# Shaping a minibinder for a Clostridium acyl-ACP thioesterase

The binder covers a surface of Clostridium acyl-ACP thioesterase made of strands and neighbouring loops, where lysines and arginines lie among hydrophobic side chains.

Target sequence: MELNYKEQFTIKFHEGDFMGNVKLFTIMDYVQQVSEGHSQILGVDFQSMMNKGLFWVVSRVEITMERYPKVGEDITVETCLGGREKVFMKRRFKIKDKDGQVIGRVLIYYLIVDIETRLPQKPSMCPVDININVGDVIDNKLNKIKMPGEAIETVNRKLYYNDIDINNHVNNAKYISFIEDFFSLDWHRVKKISYMQLNFIKEIKFDDSLIMNKFIEDKESNSFCINGISEISEQEFFQCRLKF

Starting binder, 68 residues: MIEDLLKQDYNDLSLDELKAVLLYYHEEFKDDIENVDIRDSYLKAIKKVDDKEKAIEAIEFVEEDILN

Structure prediction before any mutation:
Amino acid sequence: MELNYKEQFTIKFHEGDFMGNVKLFTIMDYVQQVSEGHSQILGVDFQSMMNKGLFWVVSRVEITMERYPKVGEDITVETCLGGREKVFMKRRFKIKDKDGQVIGRVLIYYLIVDIETRLPQKPSMCPVDININVGDVIDNKLNKIKMPGEAIETVNRKLYYNDIDINNHVNNAKYISFIEDFFSLDWHRVKKISYMQLNFIKEIKFDDSLIMNKFIEDKESNSFCINGISEISEQEFFQCRLKF
Amino acid sequence: MIEDLLKQDYNDLSLDELKAVLLYYHEEFKDDIENVDIRDSYLKAIKKVDDKEKAIEAIEFVEEDILN
Repeated sequence: MELNYKEQFTIKFHEGDFMGNVKLFTIMDYVQQVSEGHSQILGVDFQSMMNKGLFWVVSRVEITMERYPKVGEDITVETCLGGREKVFMKRRFKIKDKDGQVIGRVLIYYLIVDIETRLPQKPSMCPVDININVGDVIDNKLNKIKMPGEAIETVNRKLYYNDIDINNHVNNAKYISFIEDFFSLDWHRVKKISYMQLNFIKEIKFDDSLIMNKFIEDKESNSFCINGISEISEQEFFQCRLKF
Repeated sequence: MIEDLLKQDYNDLSLDELKAVLLYYHEEFKDDIENVDIRDSYLKAIKKVDDKEKAIEAIEFVEEDILN
């Protein structure tokens, strides 16, 4: 069993923001590509699971960035299996610069779901035993995020053509772009997201009316919480905690 | 009292009592599995369950894998 996997990326011009830093949602796109690539080697990729009547659901993501790669920079994204947290399967990622220095980390919680019932399944339902915690690492426990106090800002985030994937849903990385957009260019000029936890509560579809609310968690540390809710039903789509 | 049902041998409970345990657990694990599409699927499955053995199996999965 191949326990570790990596891919190299050169940050492309179109992947940089107005200051030449890679966008956080692009980091998540790389991470998801590396996850699928490793899963293909293990025989638990999207198509292999679908053939068994199962599919993966991303439930929670934690991202920590020490610095952001620049346009033209070469990075390596490495992944390994992170074992189990109750019913969740975990995967860890390291983002390394050309010198091997870790510049970012990602932890993803997944559920295995039955296609017909849409109920979570035991990790033992996988065709290959992937319940392995490489290196016996102890991860942060990713919990529900409660919005603190009152929203300091609320926006209608309209959904557009570019937000929707092949299945008429907003893909996971796009949620990060919505969160990034909730801060001004002036803010991004002098601050970068160093930490984000994102919990996926309900899929956003093109016909949904998305309201985003921003909350201060701690002004001294530039810590915020953000949720996305339905304008019509107030149903929560996602919960986010982030720090600059 | 749901506490009394949780102490009993589930084989001795009626199907309706097992559904009450499932509904209780559905609320109990809302912070563990918060995905609404999955949570709605649980409610639909609870309404449709007609077999005590399947209900007991579902209760045990929640106890052993989701909450533990």

All structures here are computed, as is every verdict on whether a mutation strengthens, weakens or maintains binding; nothing is measured.

At the start, the binder's D31, D32, E34, D37 and D65 form salt bridges with the target's K144, K86, R60, K202 and R84, respectively. The binder's I33, I38 and F61 gather around target P120. Each design mutates the running best, initially this starting binder, and is compared with it.

## Design 1: D31→N, D32→A, I38→P, I66→T

This design is predicted to bind much more weakly. No reliable bound structure emerges. D31 and D32, in binder helix 2, give up the charges that pair with target K144 and K86. Proline may distort helix 3 beside target P120, and threonine brings polarity against target V87. Any of these could contribute.

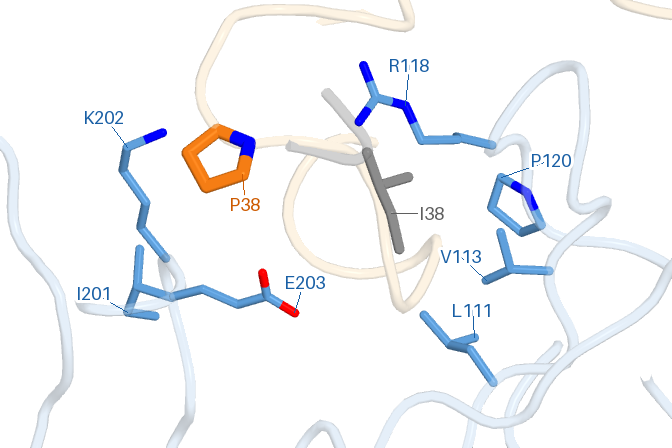
I38→P overlaid on the earlier pose near target V113, R118 and P120, with the old side chain gray, the new one orange and target residues blue. Each close-up shows one of several predicted models, with close polar atoms joined by dashes; only those that persist from model to model count as bonds in the text.

## Design 2: S41→A

The predicted effect is strongly negative. S41, in helix 3, rests against target R118, and the alanine variant cannot be placed with confidence. Alanine removes only a hydroxyl and usually suits helices, so the contacts do not explain the loss.

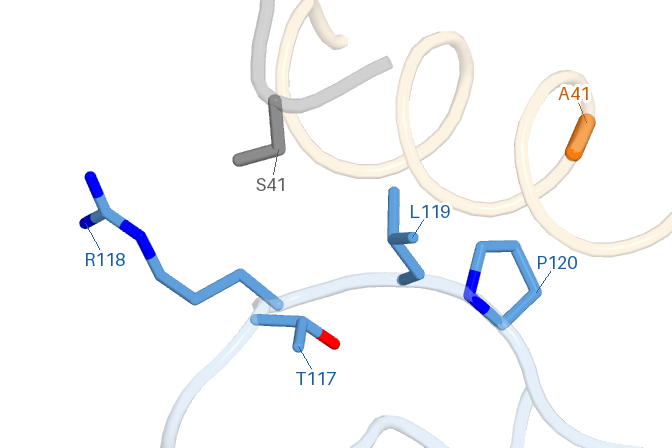
S41→A overlaid on the earlier pose beside target R118 and L119.

## Design 3: E34→L

The binder is predicted to bind much more tightly. E34, in the loop between helices 2 and 3, forms a salt bridge with target R60 and touches I201. Leucine gives up the bridge but packs against target R60, K144, N199 and I201. Nearby, binder I33 trades target V87 and P120 for L111, and binder V36 leaves target K202.

Arginine and lysine have long hydrocarbon stems, and covering them may be worth more here than pairing with a charged tip. This design becomes the running best.

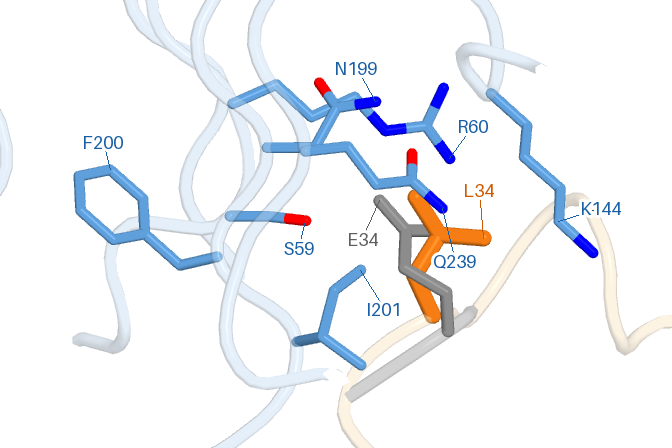
E34→L among target R60, K144, N199 and I201.

## Design 4: D32→E, L34→A, I66→R, L67→F

Predicted binding is far weaker, and no dependable pose is found. Alanine at 34 probably cannot fill the space leucine occupies. However, arginine also brings charge beside target V87, and positions 32 and 67 both change next to target K86, so the cause is unresolved.

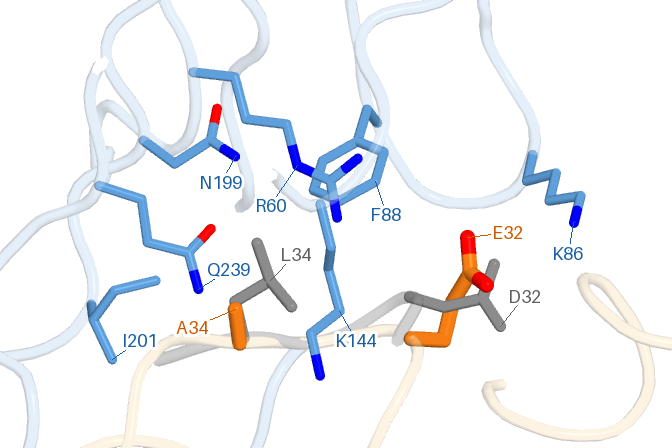
L34→A and D32→E near target R60, K86, K144 and I201.

## Design 5: V36→P

This mutation has a large negative predicted effect. V36, early in helix 3, makes a backbone-to-backbone hydrogen bond with target I201 and touches Q235. Proline loses both and lies against target I201 and K202 instead. Binder L34 also leaves target R60, while binder S41 gains a hydrogen bond to the backbone of target T117. Proline has no backbone NH to donate, a likely reason for the missing bond to I201.

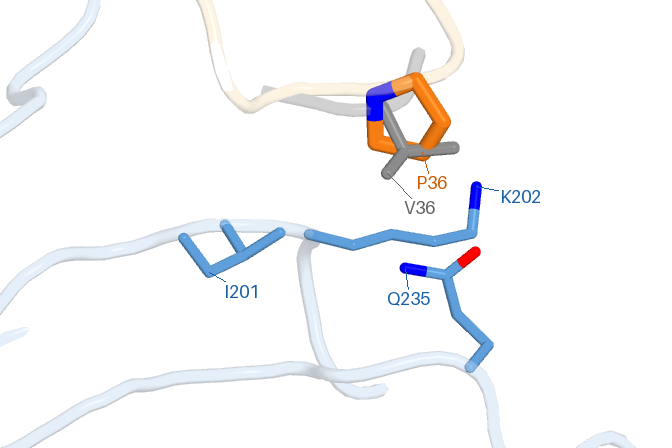
V36→P beside target I201, K202 and Q235.

## Design 6: S41→A

With L34 now present, this mutation is again predicted to weaken binding greatly. Serine contacts target R118, whereas the alanine variant has no trustworthy placement. The contacts still offer no clear reason.

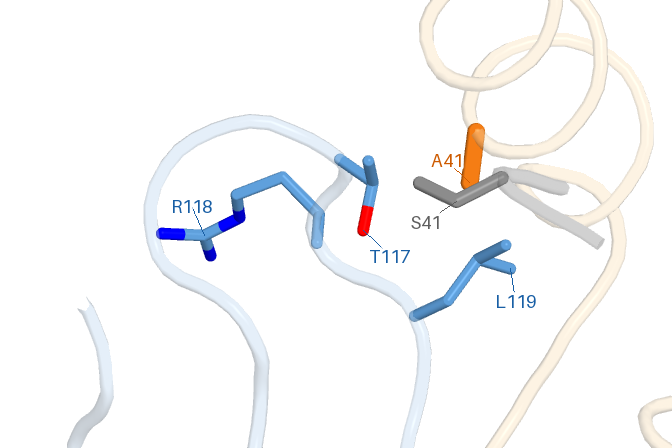
S41→A beside target T117, R118 and L119.

## Design 7: D31→Q, D37→T, I38→A, N68→Y

The design is expected to bind much more weakly. Its position on the target is uncertain. It removes the acids that pair with target K144 and K202, shrinks the side chain on target P120 and enlarges the terminal residue, which only grazes target K86. Lost charge pairing and lost packing are both plausible causes.

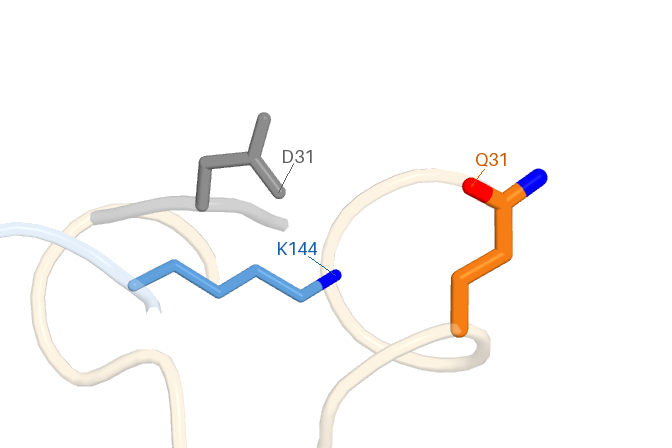
D31→Q overlaid on the earlier pose beside target K144.

## Design 8: L34→G, I38→L, I66→L, N68→D

The predicted effect is large and negative, with no convincing complex. Glycine removes the side chain that covers target R60, K144, N199 and I201, and may loosen the binder's loop. The leucine swaps near target P120 and V87 and the new terminal acid look milder, but their effects cannot be separated.

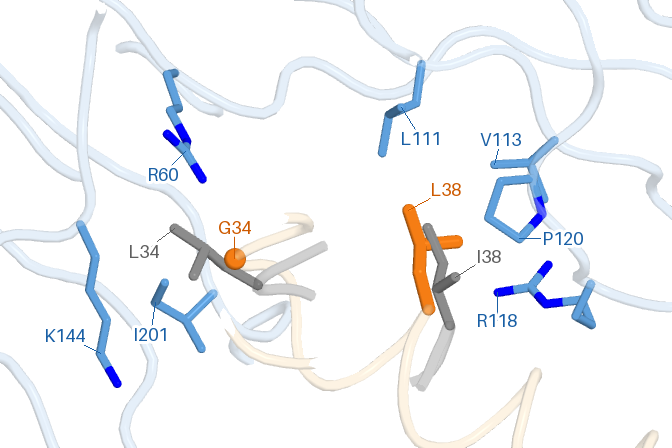
L34→G and I38→L near target R60, P120, K144 and I201.

## Design 9: D32→E, S41→Q, F61→M, D65→E

These mutations are predicted to weaken binding greatly. Yet E32 and E65 preserve the salt bridges to target K86 and R84 and add packing, while Q41 still meets target R118. In helix 4, M61 keeps target P120, Q121 and K122 but loses V87. Binder D31 loses its backbone hydrogen bond to target R60 and its packing on K144. Keeping the charge pairs is not enough; the altered shapes may fit less well.

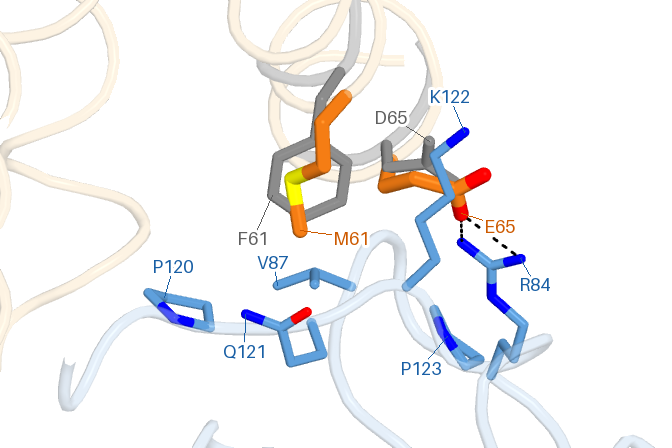
D65→E and F61→M near target R84, V87, P120 and K122.

## Design 10: Y42→L, F61→Y, D65→M, L67→K

Much weaker binding is predicted. L42 keeps target L119 and adds P120, but helix 4 loses much of its hold. Y61 hydrogen-bonds to the backbone of target K122 while leaving V87, P120 and Q121. M65 touches target V87 but lacks the backbone bond to it and the salt bridge to R84. K67 drops the backbone bond to target K86, and binder I66 leaves target V87. These losses probably outweigh the new contacts.

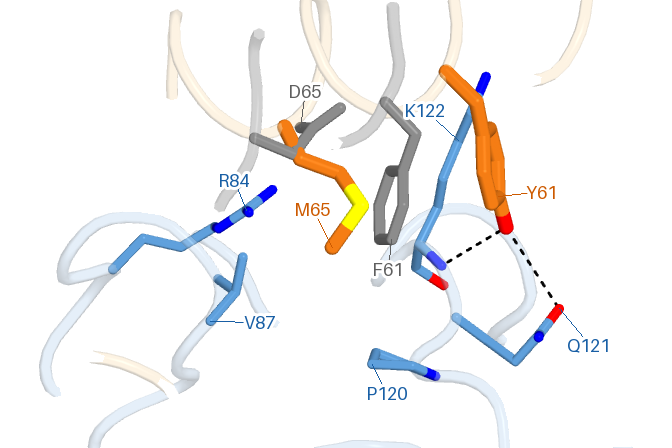
F61→Y and D65→M near target R84, V87, P120 and K122.

## Design 11: I33→L

The predicted effect is sharply negative. Both isomers touch target L111 from the binder's loop, and leucine also reaches F88, while binder D31 loses its backbone bond to target R60. Isoleucine branches closer to the backbone and may hold the loop in a better shape, though the contacts alone do not establish this.

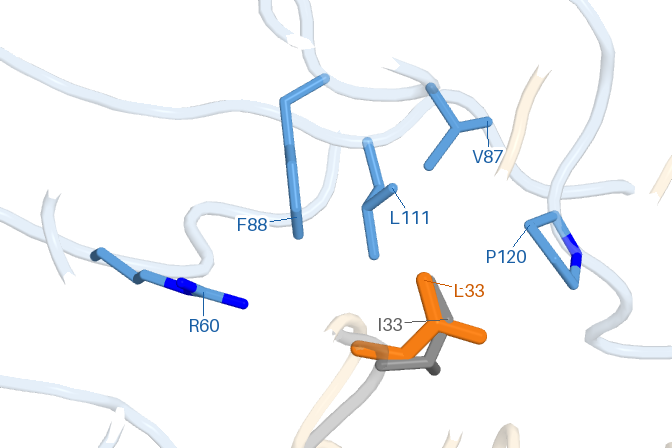
I33→L near target R60, F88 and L111.

## Design 12: I66→M

This design is predicted to bind more weakly. Either side chain rests on target V87 from helix 4, and binder D32 and D65 even gain packing on target K86 and R84. The contacts do not explain the decline; methionine's greater flexibility is one possibility.

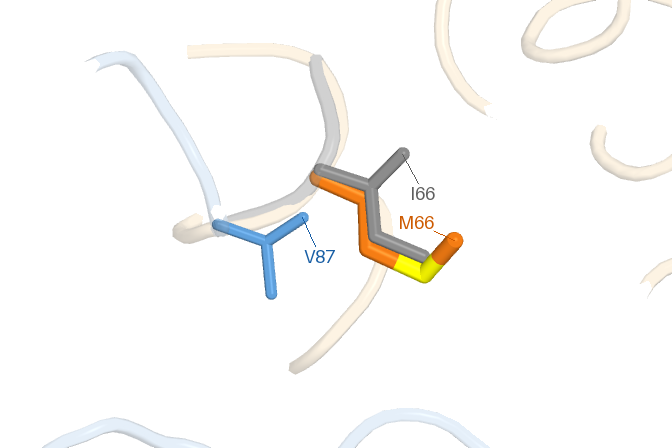
I66→M beside target V87.

## Design 13: D31→N

Predicted binding becomes far weaker, and no credible pose remains. Asparagine is nearly the size of aspartate but neutral, so it cannot form the salt bridge with target K144. Because this mutation stands alone, it suggests that the charge matters.

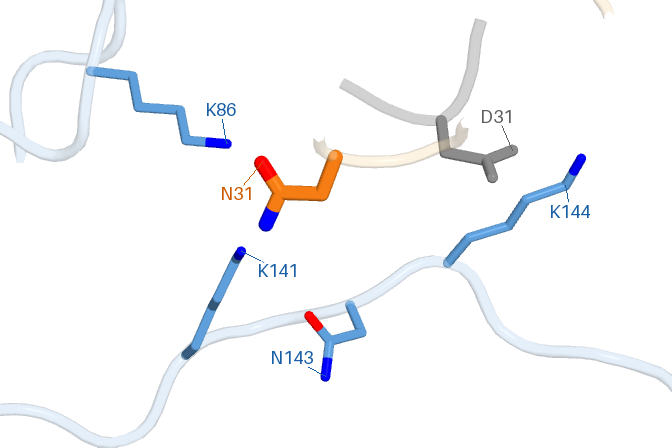
D31→N overlaid on the earlier pose near target K86 and K144.

## Design 14: I33→M, L34→R, D37→E, Y42→T

The combination has a strongly negative predicted effect. It yields no reliable placement. Arginine at 34 would put positive charge beside target R60 and K144, inviting repulsion. The other mutations alter side chains facing target L111, K202 and L119 and may share responsibility.

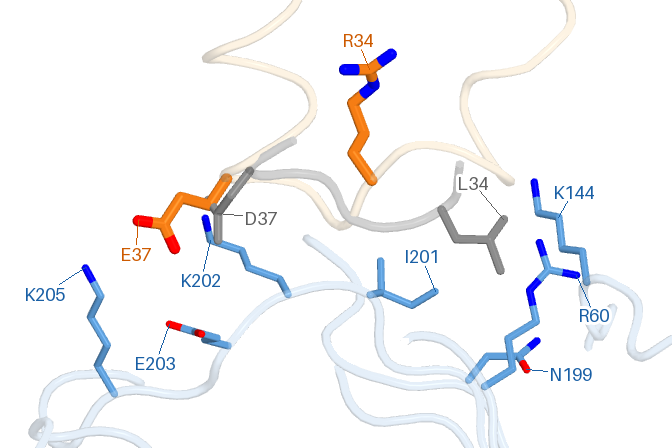
L34→R and D37→E overlaid on the earlier pose near target R60, K144 and K202.

## Design 15: D37→T, Y42→E, F61→I, L67→V

The binder is predicted to bind far more weakly, with its pose left uncertain. It loses the acid facing target K202 and the aromatic rings against target L119 and P120. Position 67, whose backbone bonds to target K86, also changes. No single cause is isolated.

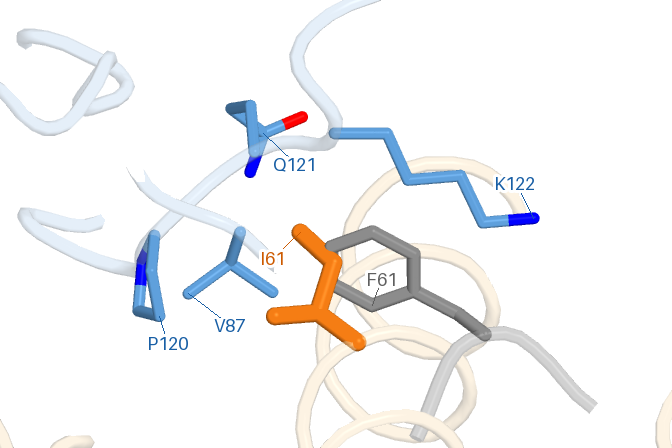
F61→I near target V87, P120, Q121 and K122.

## Design 16: D31→G

The predicted effect is heavily negative. Again the binder cannot be confidently positioned. Glycine removes the carboxylate that pairs with target K144 and may also destabilize helix 2. Lost charge is what it shares with asparagine and glutamine here.

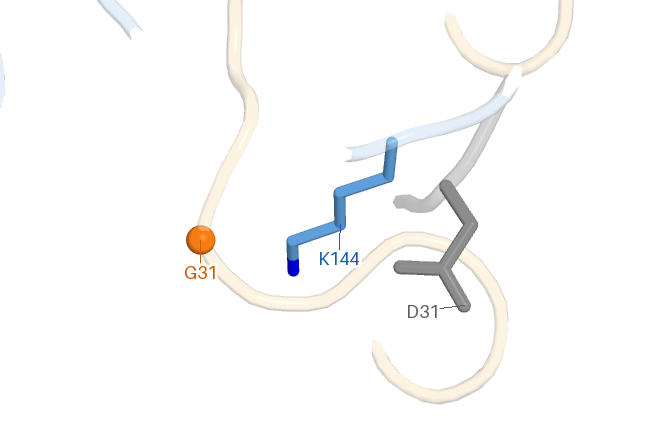
D31→G overlaid on the earlier pose beside target K144.

## Design 17: D32→L, S41→A, D50→T, D65→N

This design is predicted to bind more tightly and becomes the running best. L32 exchanges the salt bridge with target K86 for packing on K86 and F88, keeping its backbone bond to R60. A41 touches target L119 as well as R118. N65 replaces the salt bridge to target R84 with a hydrogen bond, retains the backbone bond to V87 and adds packing there. Loop position 50 has no lasting target contact before or after.

Binder F29 now reaches target P120, and binder L34 leaves target I201. Binder D31 loses its bond to target R60 and its packing on K144 but keeps the salt bridge. Added nonpolar contact may explain the gain, although no mutation can be credited individually. S41→A is unfavorable alone, so its effect appears to depend on context, or the other mutations outweigh it.

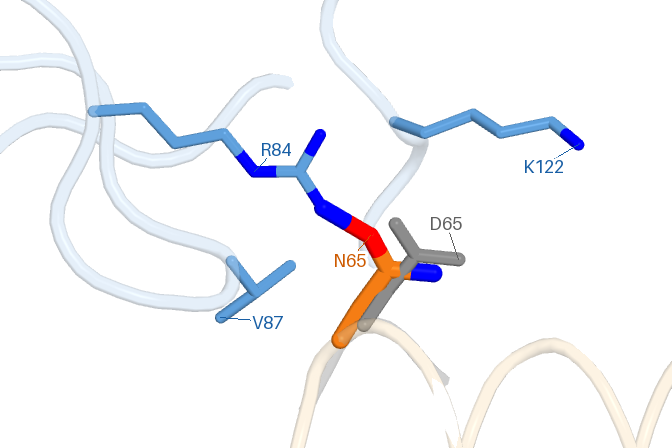
D65→N near target R84, V87 and K122.

## What this target wants from a binder

Design 17 is the overall best and is predicted to bind much more tightly than the start. It carries D32→L, E34→L, S41→A, D50→T and D65→N.

Final binder: MIEDLLKQDYNDLSLDELKAVLLYYHEEFKDLILNVDIRDAYLKAIKKVTDKEKAIEAIEFVEENILN

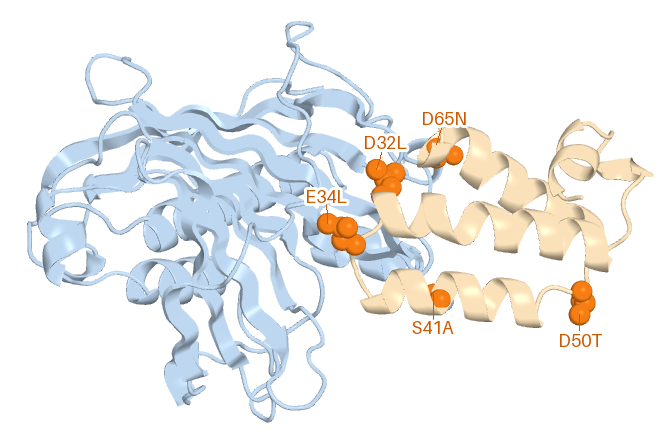
The final complex, with the target pale blue, the binder pale orange and side chains that differ from the start as orange spheres.

The predictions favor nonpolar packing alongside selected polar contacts. The clearest single-mutation evidence supports leucine at binder position 34, against target R60, K144 and N199, and aspartate at 31, paired with target K144. Isoleucine is preferred to leucine at 33, on target L111, and to methionine at 66, on target V87. Valine at 36 preserves the backbone bond to target I201.

Evidence from combined mutations is less direct. It favors keeping binder I38 and F61 around target P120 and binder D37 opposite target K202. Binder L32, A41 and N65 are supported only as a group, together with T50.

The predictions argue against neutralizing position 31, placing proline at 36 or introducing alanine at 41 alone. Designs with tiny or positive side chains at 34 also fare poorly. Although this surface is rich in positive charge, the modelled binder benefits from covering some of those residues rather than pairing each with an acid.